# Designing a minibinder against Streptomyces ESAT-6

The target is the type VII secretion system (Wss) protein ESAT-6 from Streptomyces.

Target sequence: MTHSDGDHFGNITGNLFSRVQNATGGDVYVGAPTQDPTALELQRLIAELQQLLTQYATVLPDADGLRDDTEQLGAQLQRDRPNPSVVRGLLDSLTAGAGSVTAVLTAVRSLASFVSGLL

Starting minibinder: VNLDRDFESLQEFFDYAQIEFYLAAQRGDAGRARREILAAVERRFPDNPDVINTFRQQFADPSRAARRFERRLARNPRLRAKYERVRRAQ

Co-folded model of the target and the binder:
């Protein structure tokens, strides 16, 4: 099943006015930006991988391409309906490009595991 | 391109290897290009198996390599300029 129109999953805050309704004895929650823990963790994993790709650029054959792949992965995952085939292709590309550089490969695998739980 | 020349960086060497592989694959010549690229990598980085293995993985499948290269071209004007210079020289 595809997610709702603005959302990969029923998001209380990112797409719609989901809120704790307590109309008789409580507050009407006005839609405010929320820090979705899933989105924050994804952002953290993306940022960490980008930093490592820069740090290890002298031993990664295609650090530029890997940073671009990482940016594209982040953009894809922020879409209303991420394309699973594109996501998988980008993760495969990152895994292949990380090669044997352990810190980078570990970060790619952590990101891949997290992303697998979202899809 | 002469893959034994001096390159400014590992990234620069990879960029030209990727261009050569892409163009060779379009001519049905990917196997030869892969062998020449890997031989050049082994000459350049004889004591670095991690770099050598990464090149092997990057050039293992011409279709996958082409899709990756096309993604890079779409977002990388400097790479596109390198590609066009090599393509026109052929």
């Amino acid at each position: 099943m595809t997610h709702s129109d603005g959302d990969h999953f029923g998001n209380i805050t990112g797409n719609l006015f989901s809120r704790v309704q307590n109309a008789t004895g409580g507050d009407v929650y006005v839609g405010a930006p929320t820090q979705d823990p899933t989105a924050l963790e994804l952002q953290r994993l993306i940022a960490e991988l980008q930093q490592l790709l820069t740090q290890y650029a002298t031993v990664l054959p295609d650090a530029d391409g890997l940073r671009d792949d990482t940016e594209q992965l982040g953009a894809q995952l922020q879409r209303d309906r991420p394309n699973p085939s594109v996501v998988r292709g980008l993760l495969d590309s990152l895994t292949a490009g990380a090669g044997s550089v352990t810190a980078v490969l570990t970060a790619v695998r952590s990101l891949a595991s997290f992303v697998s739980g979202l899809l | 391109v002469n893959l034994d020349r001096d390159f400014e960086s590992l990234q620069e060497f990879f960029d030209y290897a990727q261009i050569e592989f892409y163009l060779a694959a379009q001519r049905g010549d990917a196997g030869r290009a892969r062998r020449e690229i890997l031989a050049a990598v082994e000459r350049r980085f004889p004591d670095n198996p991690d770099v050598i293995n990464t090149f092997r993985q990057q050039f293992a499948d011409p279709s996958r390599a082409a899709r990756r290269f096309e993604r890079r071209l779409a977002r990388n004007p400097r790479l596109r300029a390198k590609y066009e210079r090599v393509r026109r020289a052929q």

All structures and binding effects described here are computed predictions, which only experiments could confirm.

## The binder helices facing target residues 58 to 64

The first mutant carries F55E. In the starting design, which serves as the template until a mutant outranks it, F55 on helix 3 packs against the target's P61. The mutation is predicted to be highly deleterious. No reliable bound structure emerges, probably because a carboxylate is costly to bury against a nonpolar proline ring.

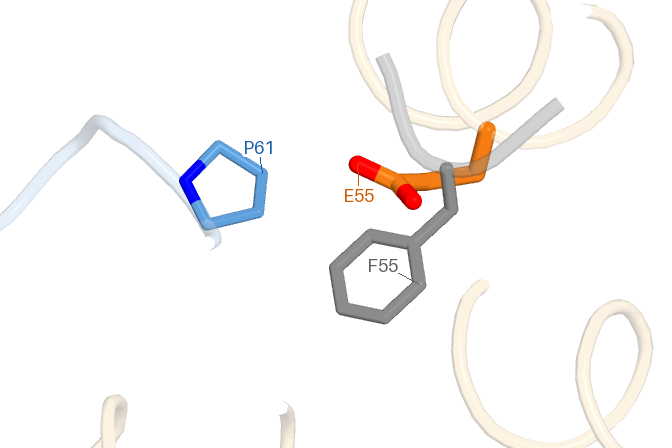
F55E overlaid on the template's pose near target P61, with the old side chain in gray, the new one in orange and target residues in blue. Only one of the repeated predictions is pictured each time, with dashes for its possible hydrogen bonds; the text follows the consensus of the predictions, so the two can differ.

Q11H alters helix 1, where Q11 lies against target D62 and D64 and hydrogen-bonds to D62 and the backbone of A63 and D64. This mutant ranks far worse and cannot be placed on the target with confidence. Histidine can form hydrogen bonds too, but its rigid ring probably cannot match the reach and geometry of the glutamine amide.

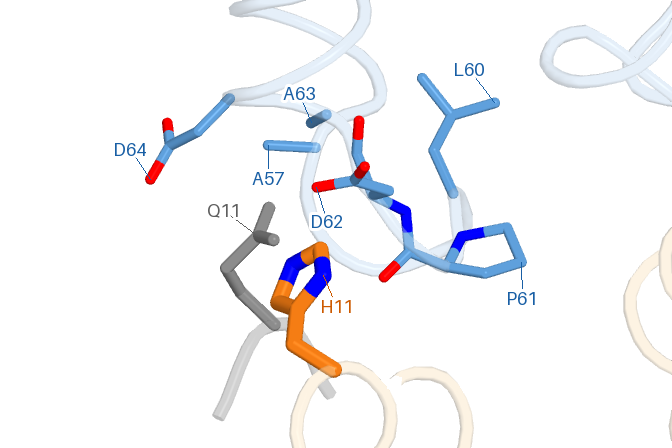
Q11H beside target residues A57 and L60 to D64.

L10R replaces the neighboring leucine, which packs against target V59, L60 and P61. The mutation is predicted to diminish binding, and the binding mode becomes uncertain. These three target residues form a hydrophobic patch that likely has little to offer a charged guanidinium group.

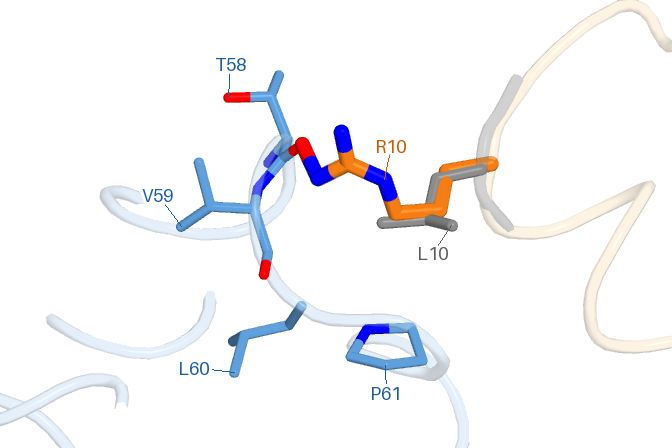
L10R with target T58, V59, L60 and P61.

T54N changes a helix 3 threonine that rests on target P61. The mutant ranks better and becomes the template. N54 still touches P61 and adds hydrogen bonds to the backbone of target V59 and S100. Loops often leave backbone groups unpaired, and the amide probably helps by engaging them on both sides of this site.

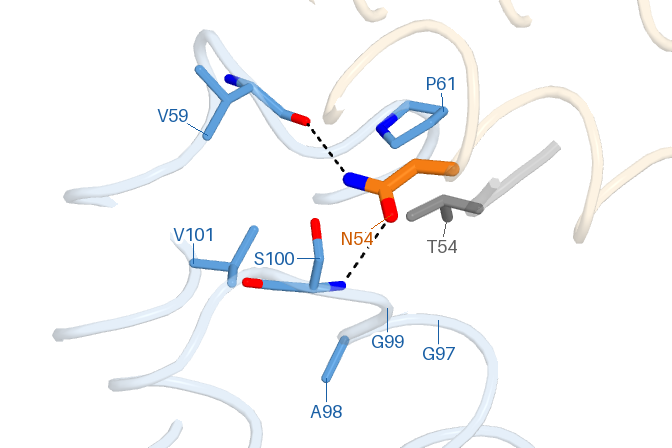
T54N among target V59, P61 and G97 to V101.

F55K puts a positive charge in place of the phenylalanine that covers target P61. Predicted binding falls sharply, and no dependable pose is found. Since both charges fare badly, the likely problem is a flexible, charged chain replacing a flat ring against the proline.

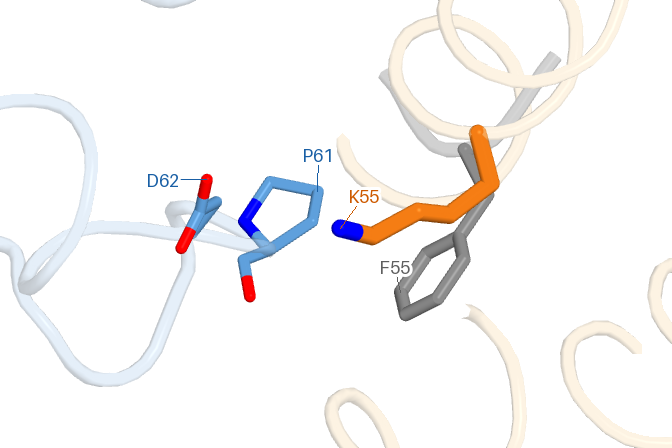
F55K overlaid on the template's pose near target P61 and D62.

L10A shortens the leucine that, in the current template, contacts target T58 through P61. The mutation is predicted to be very damaging, again leaving the complex without a well-defined arrangement. Together with L10R, this suggests that the position needs both nonpolar character and enough bulk to cover the patch.

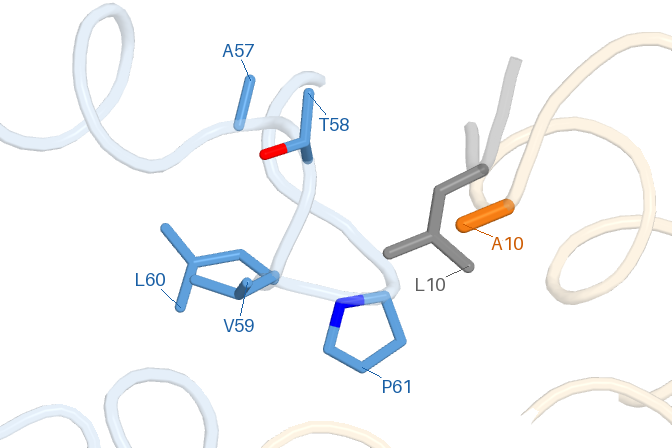
L10A beside target residues A57 to P61.

## Helix 4 and the contact with target P61

A65M enlarges a helix 4 alanine that has no consistent contact with the target. The mutant is predicted to bind better and takes over as the template. M65 makes no steady contact either, but helix 3 changes partners: the binder's N54 trades its backbone hydrogen bonds with target V59 and S100 for one with G97, and the binder's Q58 packs on G97. The methionine may act indirectly by adjusting the binder's own packing, though the contacts do not establish this.

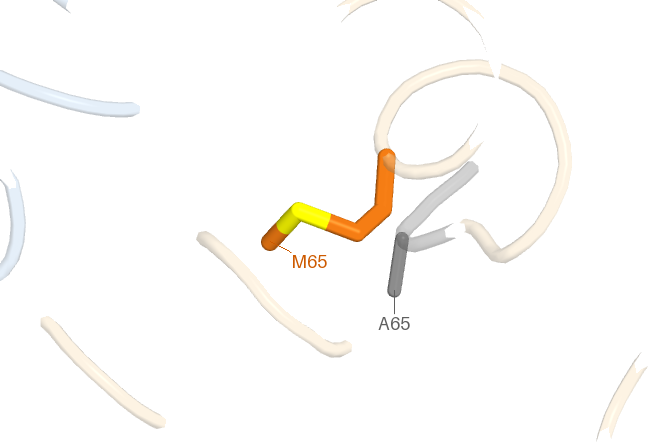
A65M, with no target residue close enough to be drawn.

R71Y replaces a helix 4 arginine that forms a salt bridge with target D69, packs on L90 and hydrogen-bonds to S93. The mutant ranks much worse. Y71 only grazes target D69, Q72 and L90. Nearby, the binder's R72 loses its contact with target G65, and its R75 loses the salt bridge to target E71. A neutral ring cannot replace the ion pair, and that loss seems to loosen the helix's hold on this acidic surface.

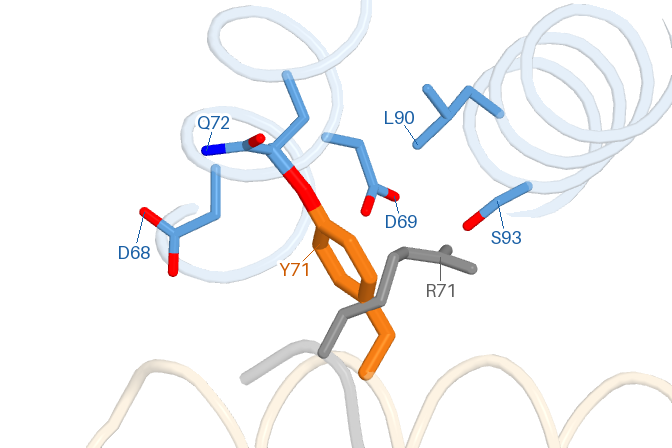
R71Y with target D68, D69, Q72, L90 and S93.

F55H exchanges the phenyl ring lying on target P61 for an imidazole. The mutation is predicted to be beneficial, and this mutant is the new template. H55 keeps the proline contact, and the binder's Q58 now packs there too. N54 leaves target G97 and hydrogen-bonds to both the backbone and the side chain of target S100. Unlike glutamate or lysine, histidine offers a flat, mostly uncharged ring, and its smaller size may let its neighbors settle more favorably.

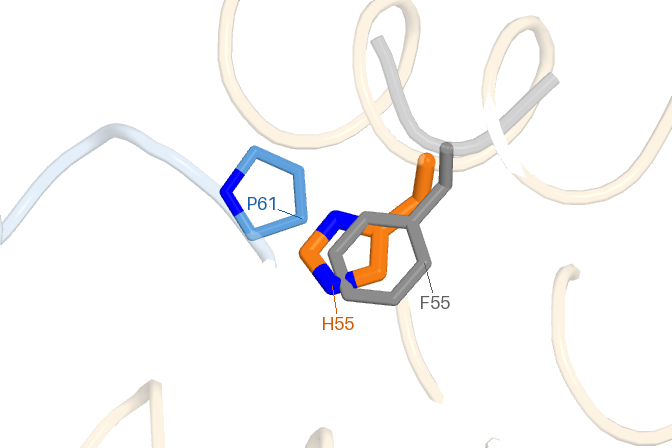
F55H next to target P61.

## The edge of the interface and the positions behind it

N48V changes a residue in the loop before helix 3 that only brushes target V59. The mutation is predicted to be deleterious. V48 comes no closer to a firm contact, and although the binder's R68 gains packing against target L66, the contacts do not explain the decline. Asparagine often supports turns and caps helices, roles that a β-branched valine may fill poorly.

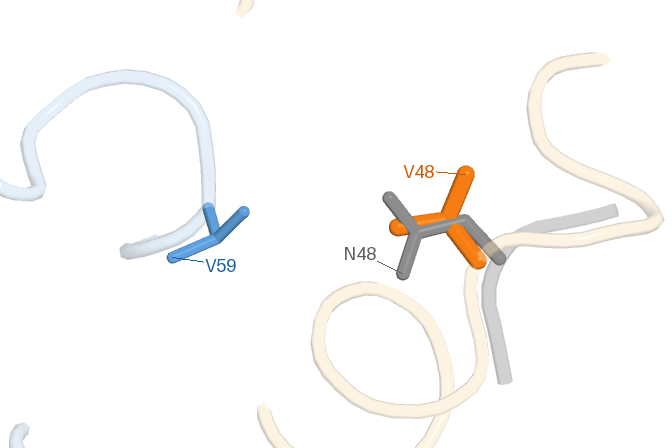
N48V near target V59.

D50E lengthens an acidic side chain on helix 3 that lightly touches target S100. The effect on binding is predicted to be neutral, so the template stays. E50 skims target V59, S100 and V101, while the binder's R68 and R71 pick up contacts with target G65 and Q72, respectively. Position 50 probably lies too near the rim for extra length to matter.

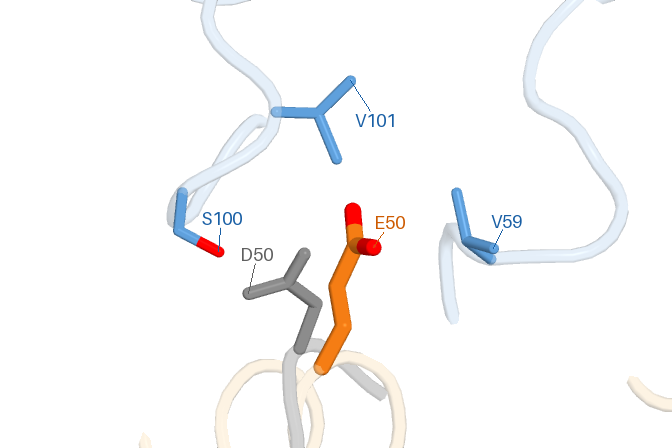
D50E with target V59, S100 and V101.

F45Y adds a hydroxyl to a loop phenylalanine that makes no lasting contact with the target. The mutant ranks about level with the template and is not adopted. Y45 also stays off the interface. The binder's Q58 gains a hydrogen bond to the backbone of target P61 while N54 loses its bond to the side chain of target S100, changes that may offset each other.

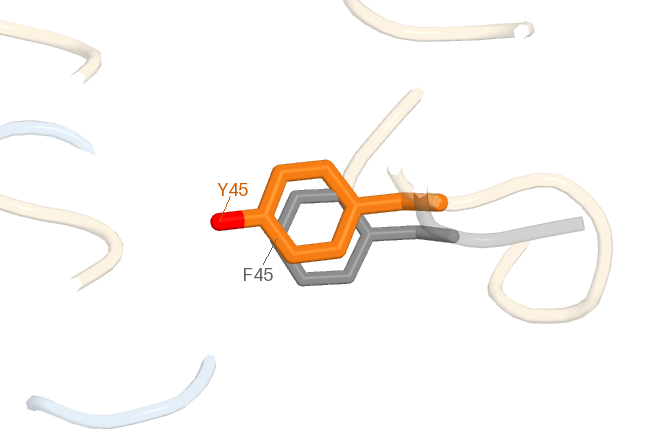
F45Y, with no target residue within drawing range.

L73A trims a helix 4 leucine that likewise has no steady target contact. This mutant is predicted to bind far worse. A73 remains away from the target, yet the binder's R64 loses its packing on target A96, and R68 loses its hydrogen bond to the backbone of target S93. The leucine probably braces helix 4 against the rest of the binder, holding the arginines in position.

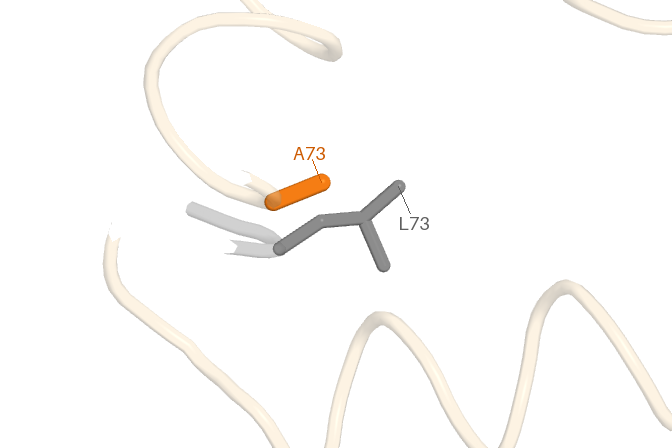
L73A, with no target residue near enough to appear.

D50Q removes the charge from the aspartate that grazes target S100. The mutation is predicted to be tolerated, without a clear gain, and is not carried forward. Q50 hydrogen-bonds to both the backbone and the side chain of S100. At an exposed rim, such bonds may merely replace bonds to water, which would explain why aspartate, glutamate and glutamine rank alike.

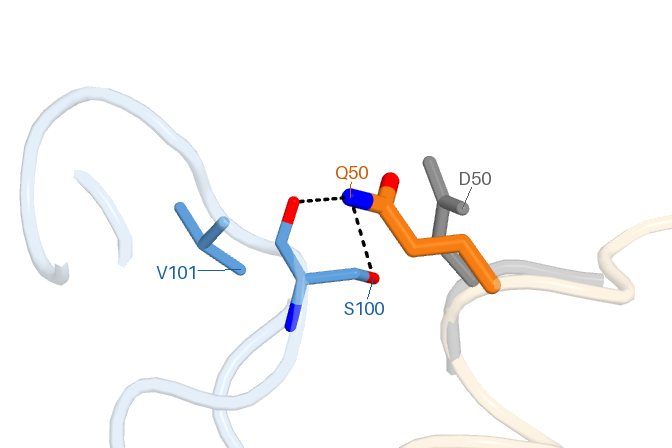
Target S100 and V101 beside D50Q.

## Helices 3 to 5

A81R introduces a long, basic side chain on helix 5, where the alanine has no regular contact with the target. The ranking hardly moves, and the template is unchanged. R81 finds no partner either. Positive charge apparently does little for this acidic target unless it is placed within reach of a carboxylate.

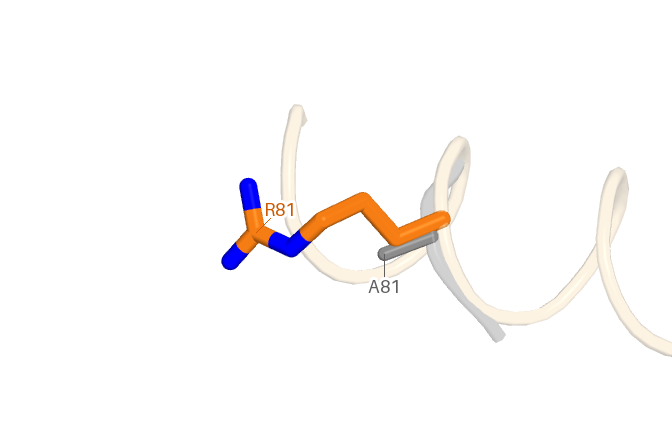
A81R, with no target residue close enough to be shown.

R71N puts a short amide in place of the arginine that engages target D69, L90 and S93. The mutation is predicted to diminish binding greatly. N71 holds no steady contact, and the binder's R64 and R68 lose their links to target A96 and the S93 backbone, respectively. With both a bulky aromatic and a small polar residue ranking poorly, the position seems to need arginine's combination of reach and charge.

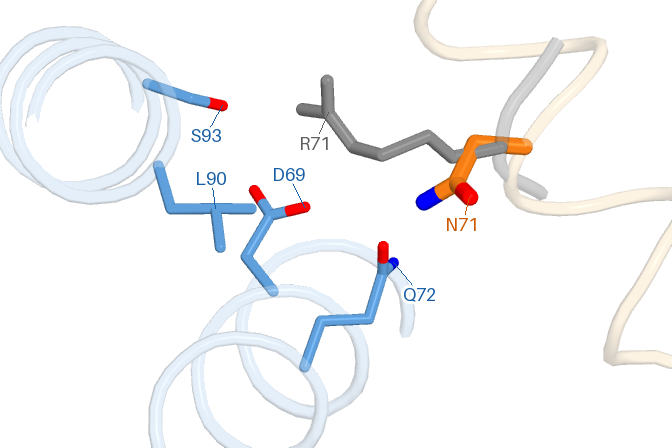
R71N with target D69, Q72, L90 and S93.

Q57N shortens a helix 3 glutamine that packs on target G99. The predicted effect is neutral, and the template keeps its glutamine. N57 only brushes target A96 and G99. Elsewhere, the binder's Q58 gains a hydrogen bond to the backbone of target P61, and L10 loses its packing on that proline. The glycine contact probably contributes little.

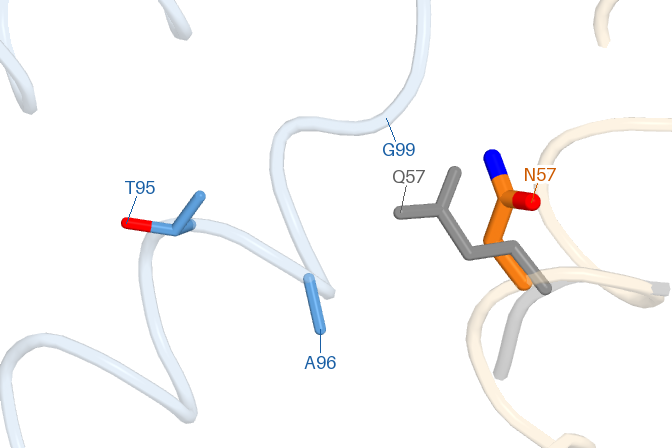
Q57N near target T95, A96 and G99.

R68W replaces a helix 4 arginine that forms salt bridges with target D62 and D69 and hydrogen-bonds to the backbone and side chain of S93. The mutant ranks far worse, with no trustworthy model of the complex. A bulky, neutral indole cannot bridge the aspartates, and it probably crowds the site while leaving their charges less well compensated.

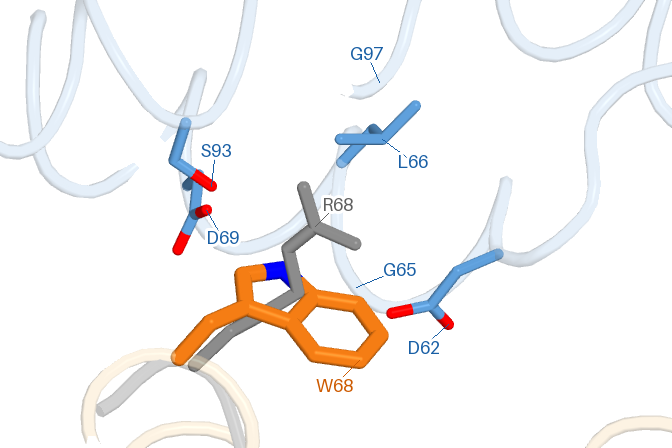
R68W overlaid on the template's pose among target D62, G65, L66, D69, S93 and G97.

## What the target asks of a binder

The best design combines T54N, A65M and F55H. It ranks far better than the starting minibinder, and its interface is predicted with confidence.

Final sequence: VNLDRDFESLQEFFDYAQIEFYLAAQRGDAGRARREILAAVERRFPDNPDVINNHRQQFADPSRMARRFERRLARNPRLRAKYERVRRAQ

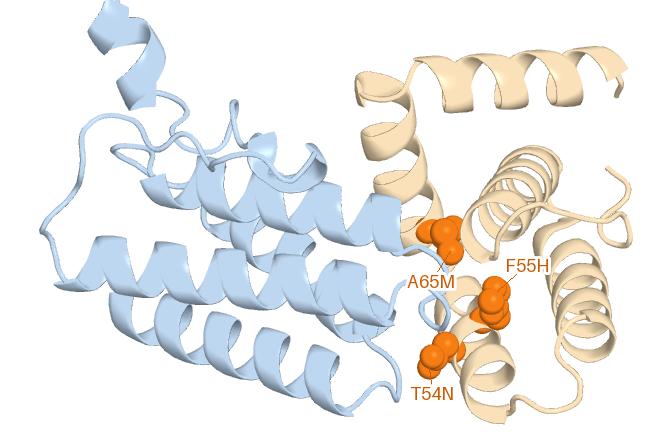
The whole final complex, with the target in pale blue, the binder in pale orange and the side chains that differ from the start as orange spheres.

At the target's V59 to D64 segment, the predictions favor close packing combined with well-placed amides. On the binder, position 10 calls for a sizeable hydrophobic residue such as leucine, and position 55 for a flat ring against target P61, with histidine preferred to phenylalanine. F14 also covers the proline, though it is untested. Glutamine at 11 reaches target D62 and the adjoining backbone, while asparagine at 54 links the proline contact to the loop around target S100.

Along the acidic surface formed by target D62, D68, D69 and E71, the predictions favor the arginines of binder helix 4. R68 and R71 pair with target D69 and bond to S93, and every replacement tried is predicted to be very damaging. R72 and R75 add further salt bridges but are untested. Off the interface, methionine at 65, leucine at 73 and asparagine at 48 are favored, probably because they support the binder's shape.

The changes to avoid are charge at binder positions 10 and 55, loss of bulk at 10 or 73, histidine at 11, valine at 48 and neutral replacements for R68 or R71. Positions 45, 50, 57 and 81 accept the substitutions tried, but with no clear predicted gain, even where a new hydrogen bond appears.